# Mutating a minibinder against a GNAT acetyltransferase

The target was a GNAT family acetyltransferase from Dehalococcoides.

Target sequence: MIYTQGKLTRLRDKRLEDASLDYVWQTDPELSRLDAAEPLTIPFRTFLGEYLFVLENSLALRVQFGIETLKGEYIGYCACYNLDSAAAEAEVGIMIGQKEYWGKGYGSDALRQMIDYAFKGLKLKRLHLKTLHDNSRAQLCFKKCGFKPFAEKESGQYRFLLMELLKADWLKNKDMLAEDCQPNKV

Starting binder: MEEDSEEDRRYFKALLILLMRHHGKEKVEKMTPEQFKKFKKAADEVADLMEKGKSAEEVVDILVKAVFGE

The two are predicted to dock like this:
Amino acid sequence: MIYTQGKLTRLRDKRLEDASLDYVWQTDPELSRLDAAEPLTIPFRTFLGEYLFVLENSLALRVQFGIETLKGEYIGYCACYNLDSAAAEAEVGIMIGQKEYWGKGYGSDALRQMIDYAFKGLKLKRLHLKTLHDNSRAQLCFKKCGFKPFAEKESGQYRFLLMELLKADWLKNKDMLAEDCQPNKV
Amino acid sequence: MEEDSEEDRRYFKALLILLMRHHGKEKVEKMTPEQFKKFKKAADEVADLMEKGKSAEEVVDILVKAVFGE
């Protein structure tokens, strides 16, 4: 079990108890669109059984965490997936499903913890992601964490901004701690 | 005797794990065949509640009442 703590959130192993809220979020049309995915249509009983199967049989190319507030409220999840050991890179994703926590730094706080784990714990050298071009809140969150755009891609109805973070740049930013790194406007 | 589908077995296993965590492993492991039938019937009812986001703790309370005669 990996357990880390930031200023607003902490990361923990996902639990079977998380499944109800995950289902609500993954069937929500707005959250699904922002995640560039179709809302789930499978029944909850199928979802719960599969959820348990995933928890019991950790996928080799994926690491995932639950996101809690410091008071213990489950508000989202994050993951590194498509881990490529040879290239030392992974794709990252984050979902803050509880909308009252949007725009308040919870996403970036959790993502900083995931990045630290990915670079130090998984020994990765590059993280990348894709997000919708019109998802300004997610883009600002990723930018605050040091991700930089490197491409755009259109696929079907979706237009993506592709972003990356290199470990070398992440370390360089930490070496410049004498300068105040203020977040940009949200 | 009808056999449960693989899907149903996975669902029931997940609910039993939740019941063990929140009510007590020993109590759940000692369930009689009759209590297990009550569990399966209640399991169908709680699926709709969890689908709408009802917490695991609230669902376990419902299962405990249905299974253990409370």

All structures and binding effects here are model predictions, and experiments might show something different.

## Trial 1: Glutamate 7 to alanine

Glu7, in the binder's first helix, rested against the target's Thr46 and hydrogen-bonded to it. Honestly, the alanine mutant looked like a wash in the predictions. Ala7 only grazed target Arg45 and Thr46, suggesting that the hydrogen bond was dispensable. The starting design remained the current lead.

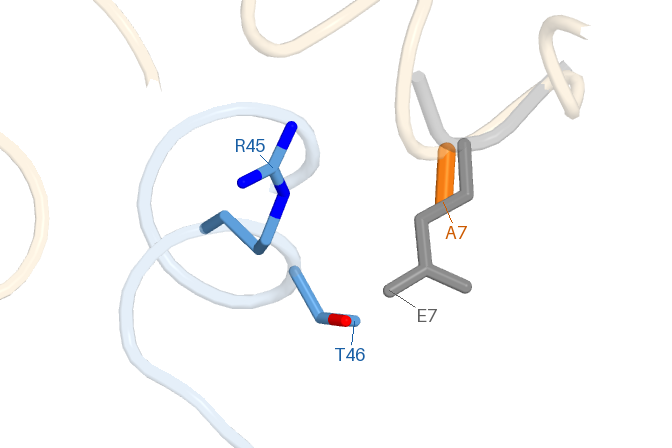
Glutamate 7 to alanine, with the old side chain gray, the new one orange, and target Arg45 and Thr46 blue. Throughout, dashed lines are the polar contacts of just the one model drawn; the text goes by what most predictions agree on, which may be fewer bonds.

## Trial 2: Glutamate 7 to leucine

Leucine next replaced the same glutamate beside target Thr46. If I had to sum up the prediction briefly, it'd be "much worse." Leu7 still touched Thr46, without the hydrogen bond. Since alanine had lost that bond harmlessly, the likelier problem was greasy bulk at a polar spot.

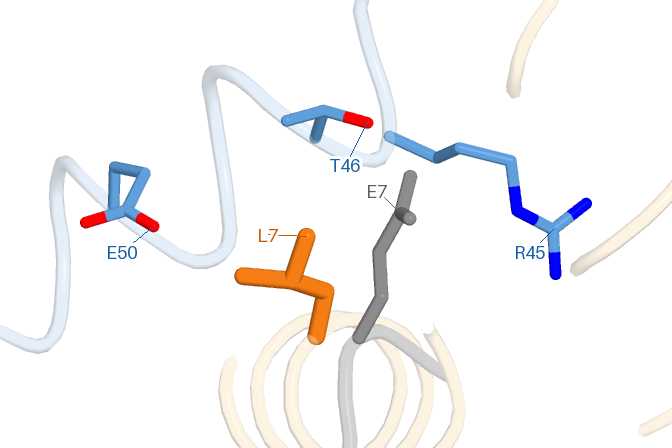
Glutamate 7 to leucine, with target Arg45, Thr46 and Glu50.

## Trial 3: Alanine 14 to leucine

The binder's Ala14, in helix 1, nestled against target Leu16, Leu48 and Leu52. The leucine variant was predicted to bind far worse than the current lead. It had no reliable bound structure to inspect, but a space that suited a methyl group may have been too tight for leucine.

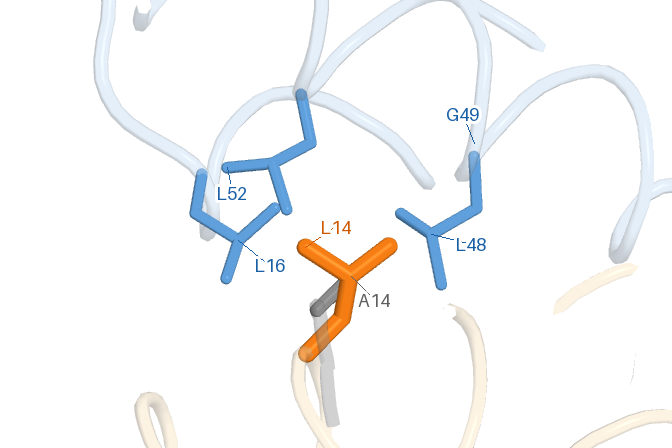
Alanine 14 to leucine, with target Leu16, Leu48, Gly49 and Leu52.

## Trial 4: Glutamate 51 to aspartate

Glu51, in the binder's third helix, lay against target Tyr23 and Phe44. With aspartate there, predicted affinity fell far below the current lead's.

Asp51 traded those ring contacts for a hydrogen bond to Phe44's backbone. Binder Met50 and Lys54 lost their backbone hydrogen bonds to target Ser20, while binder Ala56 gained one and left target Glu17. Holding the charge closer to the helix may have unsettled this whole patch.

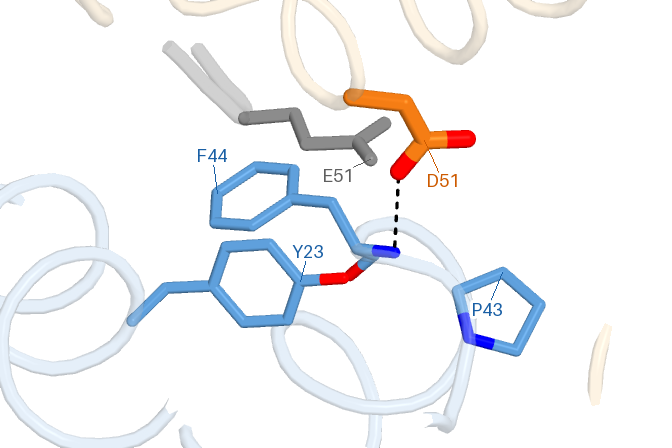
Glutamate 51 to aspartate, with target Tyr23, Pro43 and Phe44.

## Trial 5: Arginine 21 to aspartate

The binder's Arg21, in helix 1, formed a salt bridge with target Glu17. The aspartate mutant looked like a step backward in the predictions. Asp21 found no lasting partner, and hydrogen bonds from binder His22 to target Glu17 and binder Met50 to target Ser20 disappeared. Losing the charge pair probably contributed.

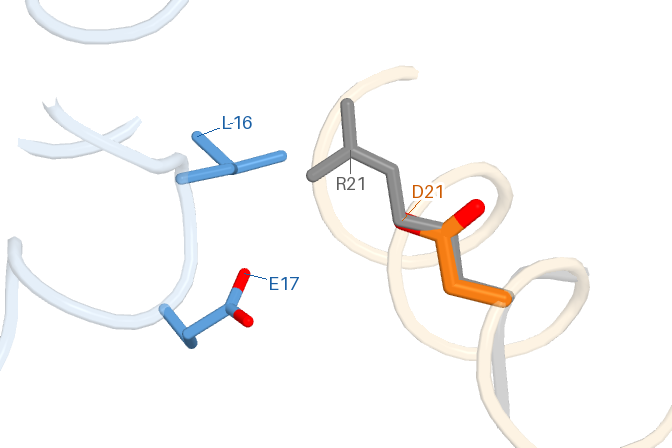
Arginine 21 to aspartate, with target Leu16 and Glu17.

## Trial 6: Glutamate 51 to leucine

This mutation put a hydrophobic side chain where Glu51 met target Tyr23 and Phe44. The computed verdict, in short, was "far worse."

Leu51 kept both contacts, and binder Arg10 picked up target Phe53. Binder Met50 now leaned on target Ser20 but lost its backbone hydrogen bond to it. Leucine's branched shape may have fitted poorly, despite chemistry that usually suits aromatic rings.

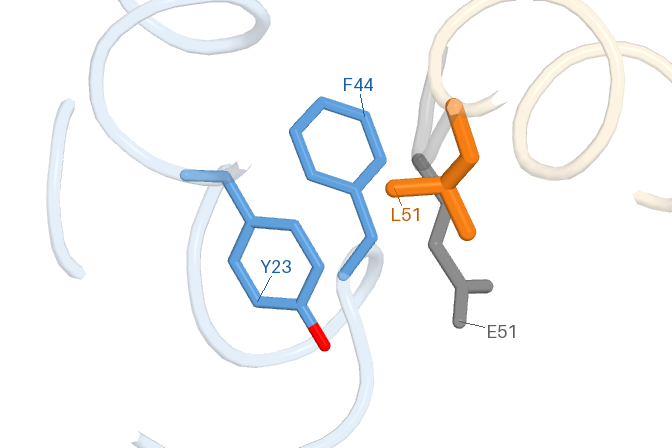
Glutamate 51 to leucine, with target Tyr23 and Phe44.

## Trial 7: Arginine 10 to glutamate

Arg10, in the binder's first helix, lay over target Gly49. The glutamate variant was predicted to bind worse than the current lead. Glu10 kept that contact, so charge is a plausible explanation: the new acid may have been repelled by the target's neighboring Glu50.

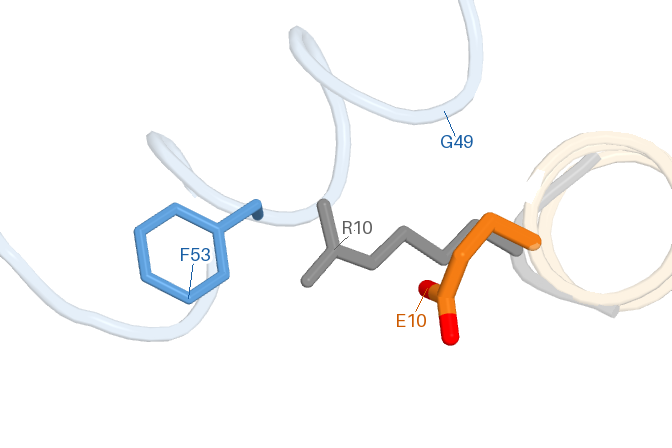
Arginine 10 to glutamate, with target Gly49 and Phe53.

## Trial 8: Lysine 54 to alanine

Lys54, in a binder loop, hydrogen-bonded through its backbone to target Ser20. With alanine in its place, predicted affinity increased, and this variant became the current lead. Ala54 kept the bond, which did not need lysine's side chain. The contacts do not explain the gain, though shedding a flexible, charged chain may have helped.

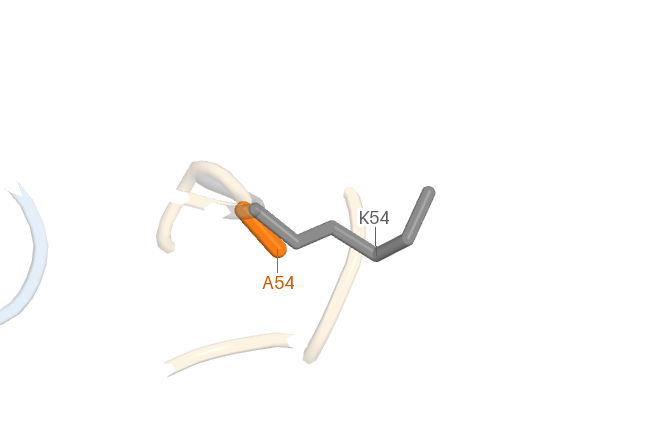
Lysine 54 to alanine, with no target residue near enough to draw.

## Trial 9: Leucine 18 to asparagine

In the current lead, now carrying Ala54, Leu18 of helix 1 pressed against target Leu16 and Glu17. Honestly, the modelled asparagine mutant looked like a big step backward. It could not be placed on the target with confidence. A polar amide was probably a poor substitute beside the target's leucine.

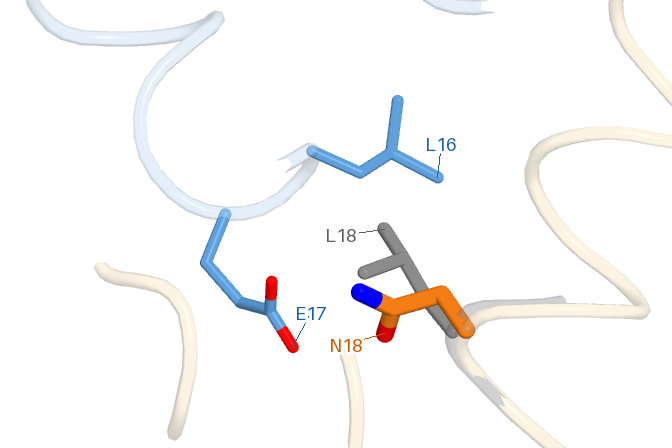
Leucine 18 to asparagine, overlaid on the earlier design's pose, with target Leu16 and Glu17.

## Trial 10: Glutamate 51 to isoleucine

Isoleucine took Glu51's place against target Tyr23 and Phe44. I'd sum up this prediction as "much worse." Ile51 touched both rings, so the contacts alone offer no explanation. As with leucine, bulk branching close to the backbone may have been awkward here.

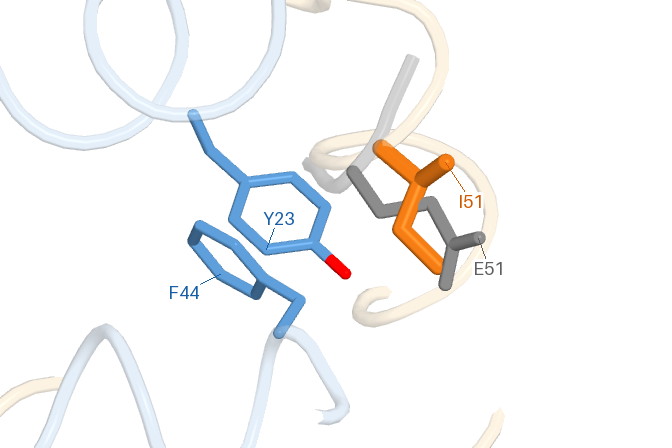
Glutamate 51 to isoleucine, with target Tyr23 and Phe44.

## Trial 11: Tyrosine 11 to histidine

The binder's Tyr11, in helix 1, spanned target Phe44, Arg45 and Leu48. The histidine variant was predicted to bind far worse than the current lead. His11 reached only Arg45, suggesting that its smaller, more polar ring could not cover the hydrophobic surface.

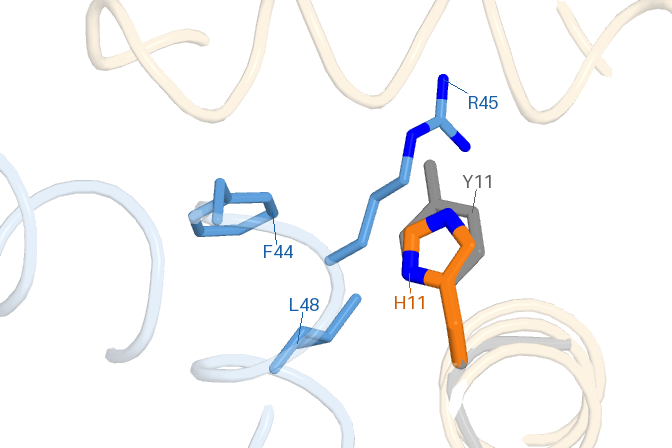
Tyrosine 11 to histidine, with target Phe44, Arg45 and Leu48.

## Trial 12: Arginine 21 to aspartate, alongside Ala54

Aspartate again replaced the arginine paired with target Glu17, this time in the binder carrying Ala54. Computed affinity decreased relative to the current lead. Asp21 sat close to Glu17, presumably turning an attraction into a repulsion.

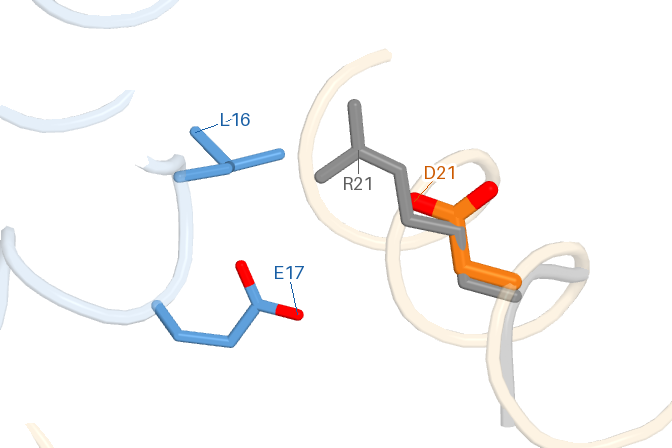
Arginine 21 to aspartate, with target Leu16 and Glu17.

## Trial 13: Glutamate 51 to alanine

This mutation trimmed Glu51, still against target Tyr23 and Phe44, to a methyl side chain. The alanine mutant looked like an improvement in the predictions, and it became the current lead, keeping Ala54.

Ala51 retained both ring contacts. It plausibly offered a nonpolar surface without glutamate's charge, while avoiding the branching nearer the backbone that aspartate, leucine and isoleucine share.

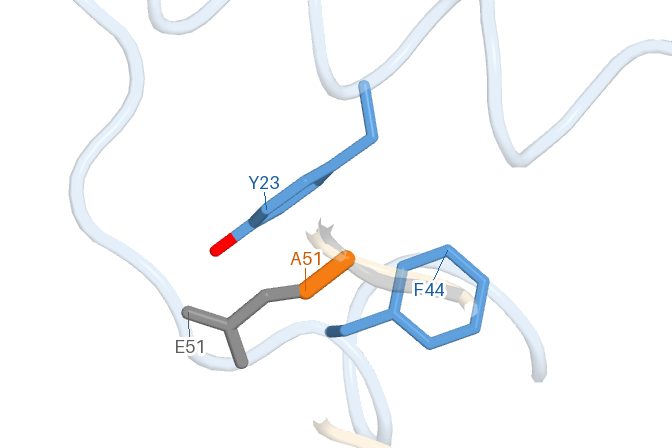
Glutamate 51 to alanine, with target Tyr23 and Phe44.

## Trial 14: Arginine 10 to lysine

Lysine preserved the positive charge where binder Arg10 met target Gly49. In a word, the predicted effect was neutral, and the current lead kept arginine. Lys10 touched Gly49 and added a salt bridge to target Glu50. Surface salt bridges compete with water, which may be why this one brought no clear gain.

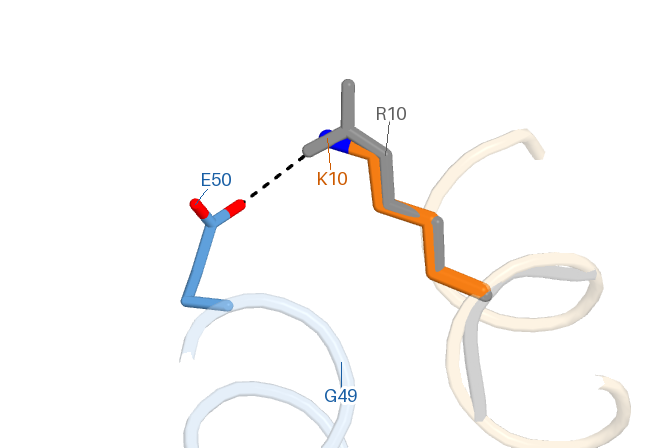
Arginine 10 to lysine, with target Gly49 and Glu50.

## Trial 15: Glutamate 7 to threonine

Binder Glu7, still hydrogen-bonded to target Thr46, gave way to a small polar residue. The threonine variant was predicted to bind about as well as the current lead and was not carried forward. Thr7 touched Thr46 without the bond, again suggesting that the bond mattered little.

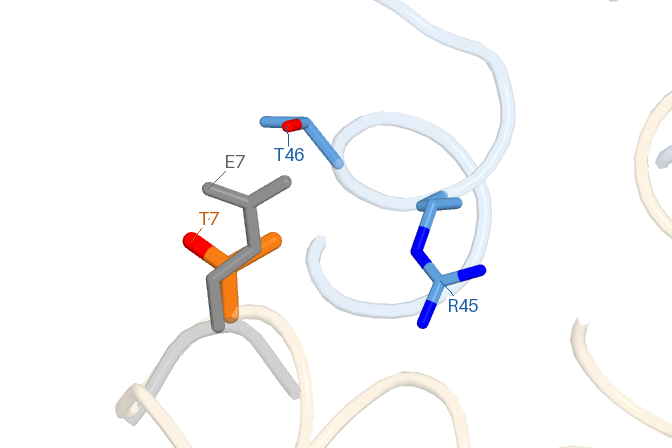
Glutamate 7 to threonine, with target Arg45 and Thr46.

## Trial 16: Arginine 21 to valine

An uncharged side chain replaced binder Arg21 opposite its salt bridge partner, target Glu17. Modelled affinity dropped relative to the current lead. Val21 only brushed Glu17. With no negative charge added, this result suggested that arginine's own reach and charge were useful.

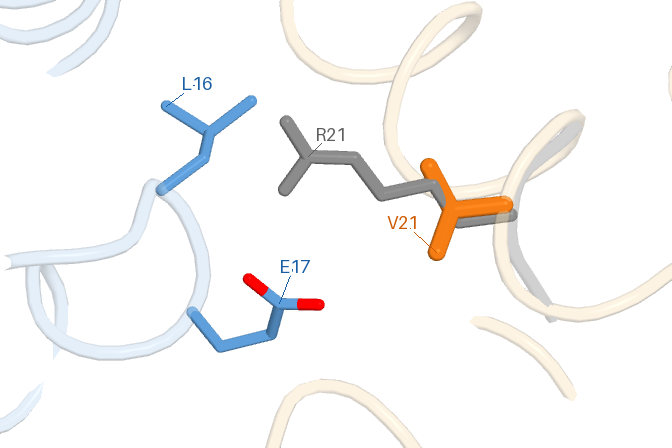
Arginine 21 to valine, with target Leu16 and Glu17.

## Trial 17: Isoleucine 17 to serine

The binder's Ile17, in helix 1, sat against target Leu16 and Leu52. The serine mutant looked like a major step backward in the predictions.

Ser17 merely skimmed target Glu56, and the binder shifted. Its Arg21 formed a salt bridge with Glu56, and its Met50 and Ala56 met target Leu16. Binder Glu7 lost its hydrogen bond to target Thr46, while binder Arg10 and Lys13 stopped resting on target Gly49 and Leu52, respectively. Isoleucine's hydrophobic bulk had probably held the helix in position.

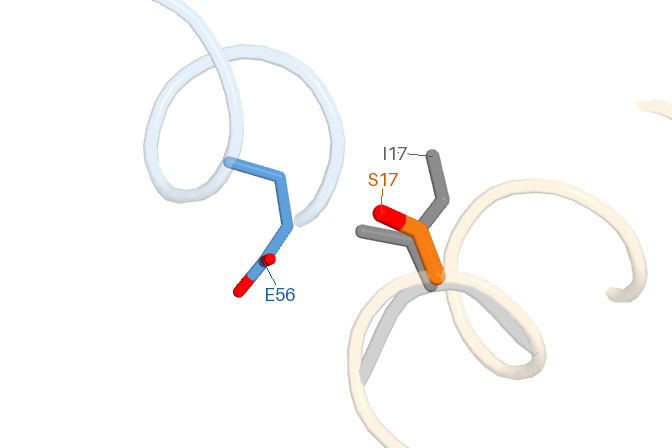
Isoleucine 17 to serine, with the old binder overlaid on the new pose beside target Glu56.

## The final design

The best design came from trial 13 and carried two mutations, lysine 54 to alanine and glutamate 51 to alanine. It was predicted to bind far better than the start, with a confidently modelled interface.

Final binder: MEEDSEEDRRYFKALLILLMRHHGKEKVEKMTPEQFKKFKKAADEVADLMAKGASAEEVVDILVKAVFGE

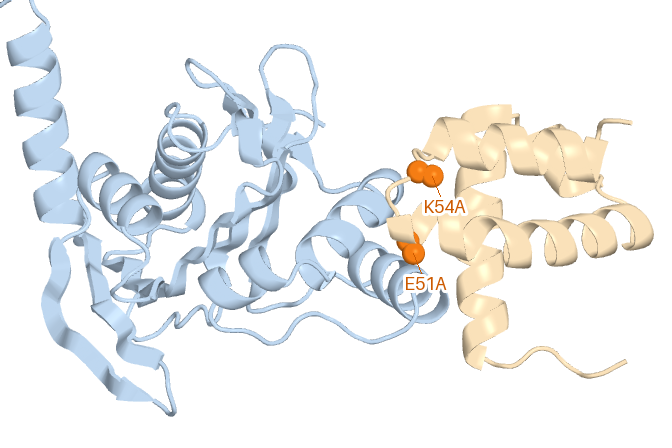
The final complex, with the target pale blue, the binder pale orange, and the changed side chains, Ala51 and Ala54, as orange spheres.

## What this target wants from a binder

The predictions favored a closely fitted hydrophobic face against target Leu16, Phe44, Leu48 and Leu52. On the binder, that meant a large aromatic ring at position 11, a small alanine at 14, and substantial nonpolar side chains at 17 and 18. Alanine was also the best residue tried at 51, against target Tyr23 and Phe44, and it beat lysine at 54, where the backbone made the contact.

Around that face, the predictions favored arginine at binder position 21, opposite target Glu17, and either arginine or lysine at 10. Position 7 accepted glutamate, alanine or threonine. Salt bridges from binder Asp8 and Asp44 to target Arg45, and from binder Lys13 to target Glu56, persisted but went untested.

The binder changes to avoid, by these predictions, were smaller or more polar residues at 11, 17 and 18, leucine at 7 or 14, acids at 10 or 21, valine at 21, and aspartate or branched hydrophobic residues at 51.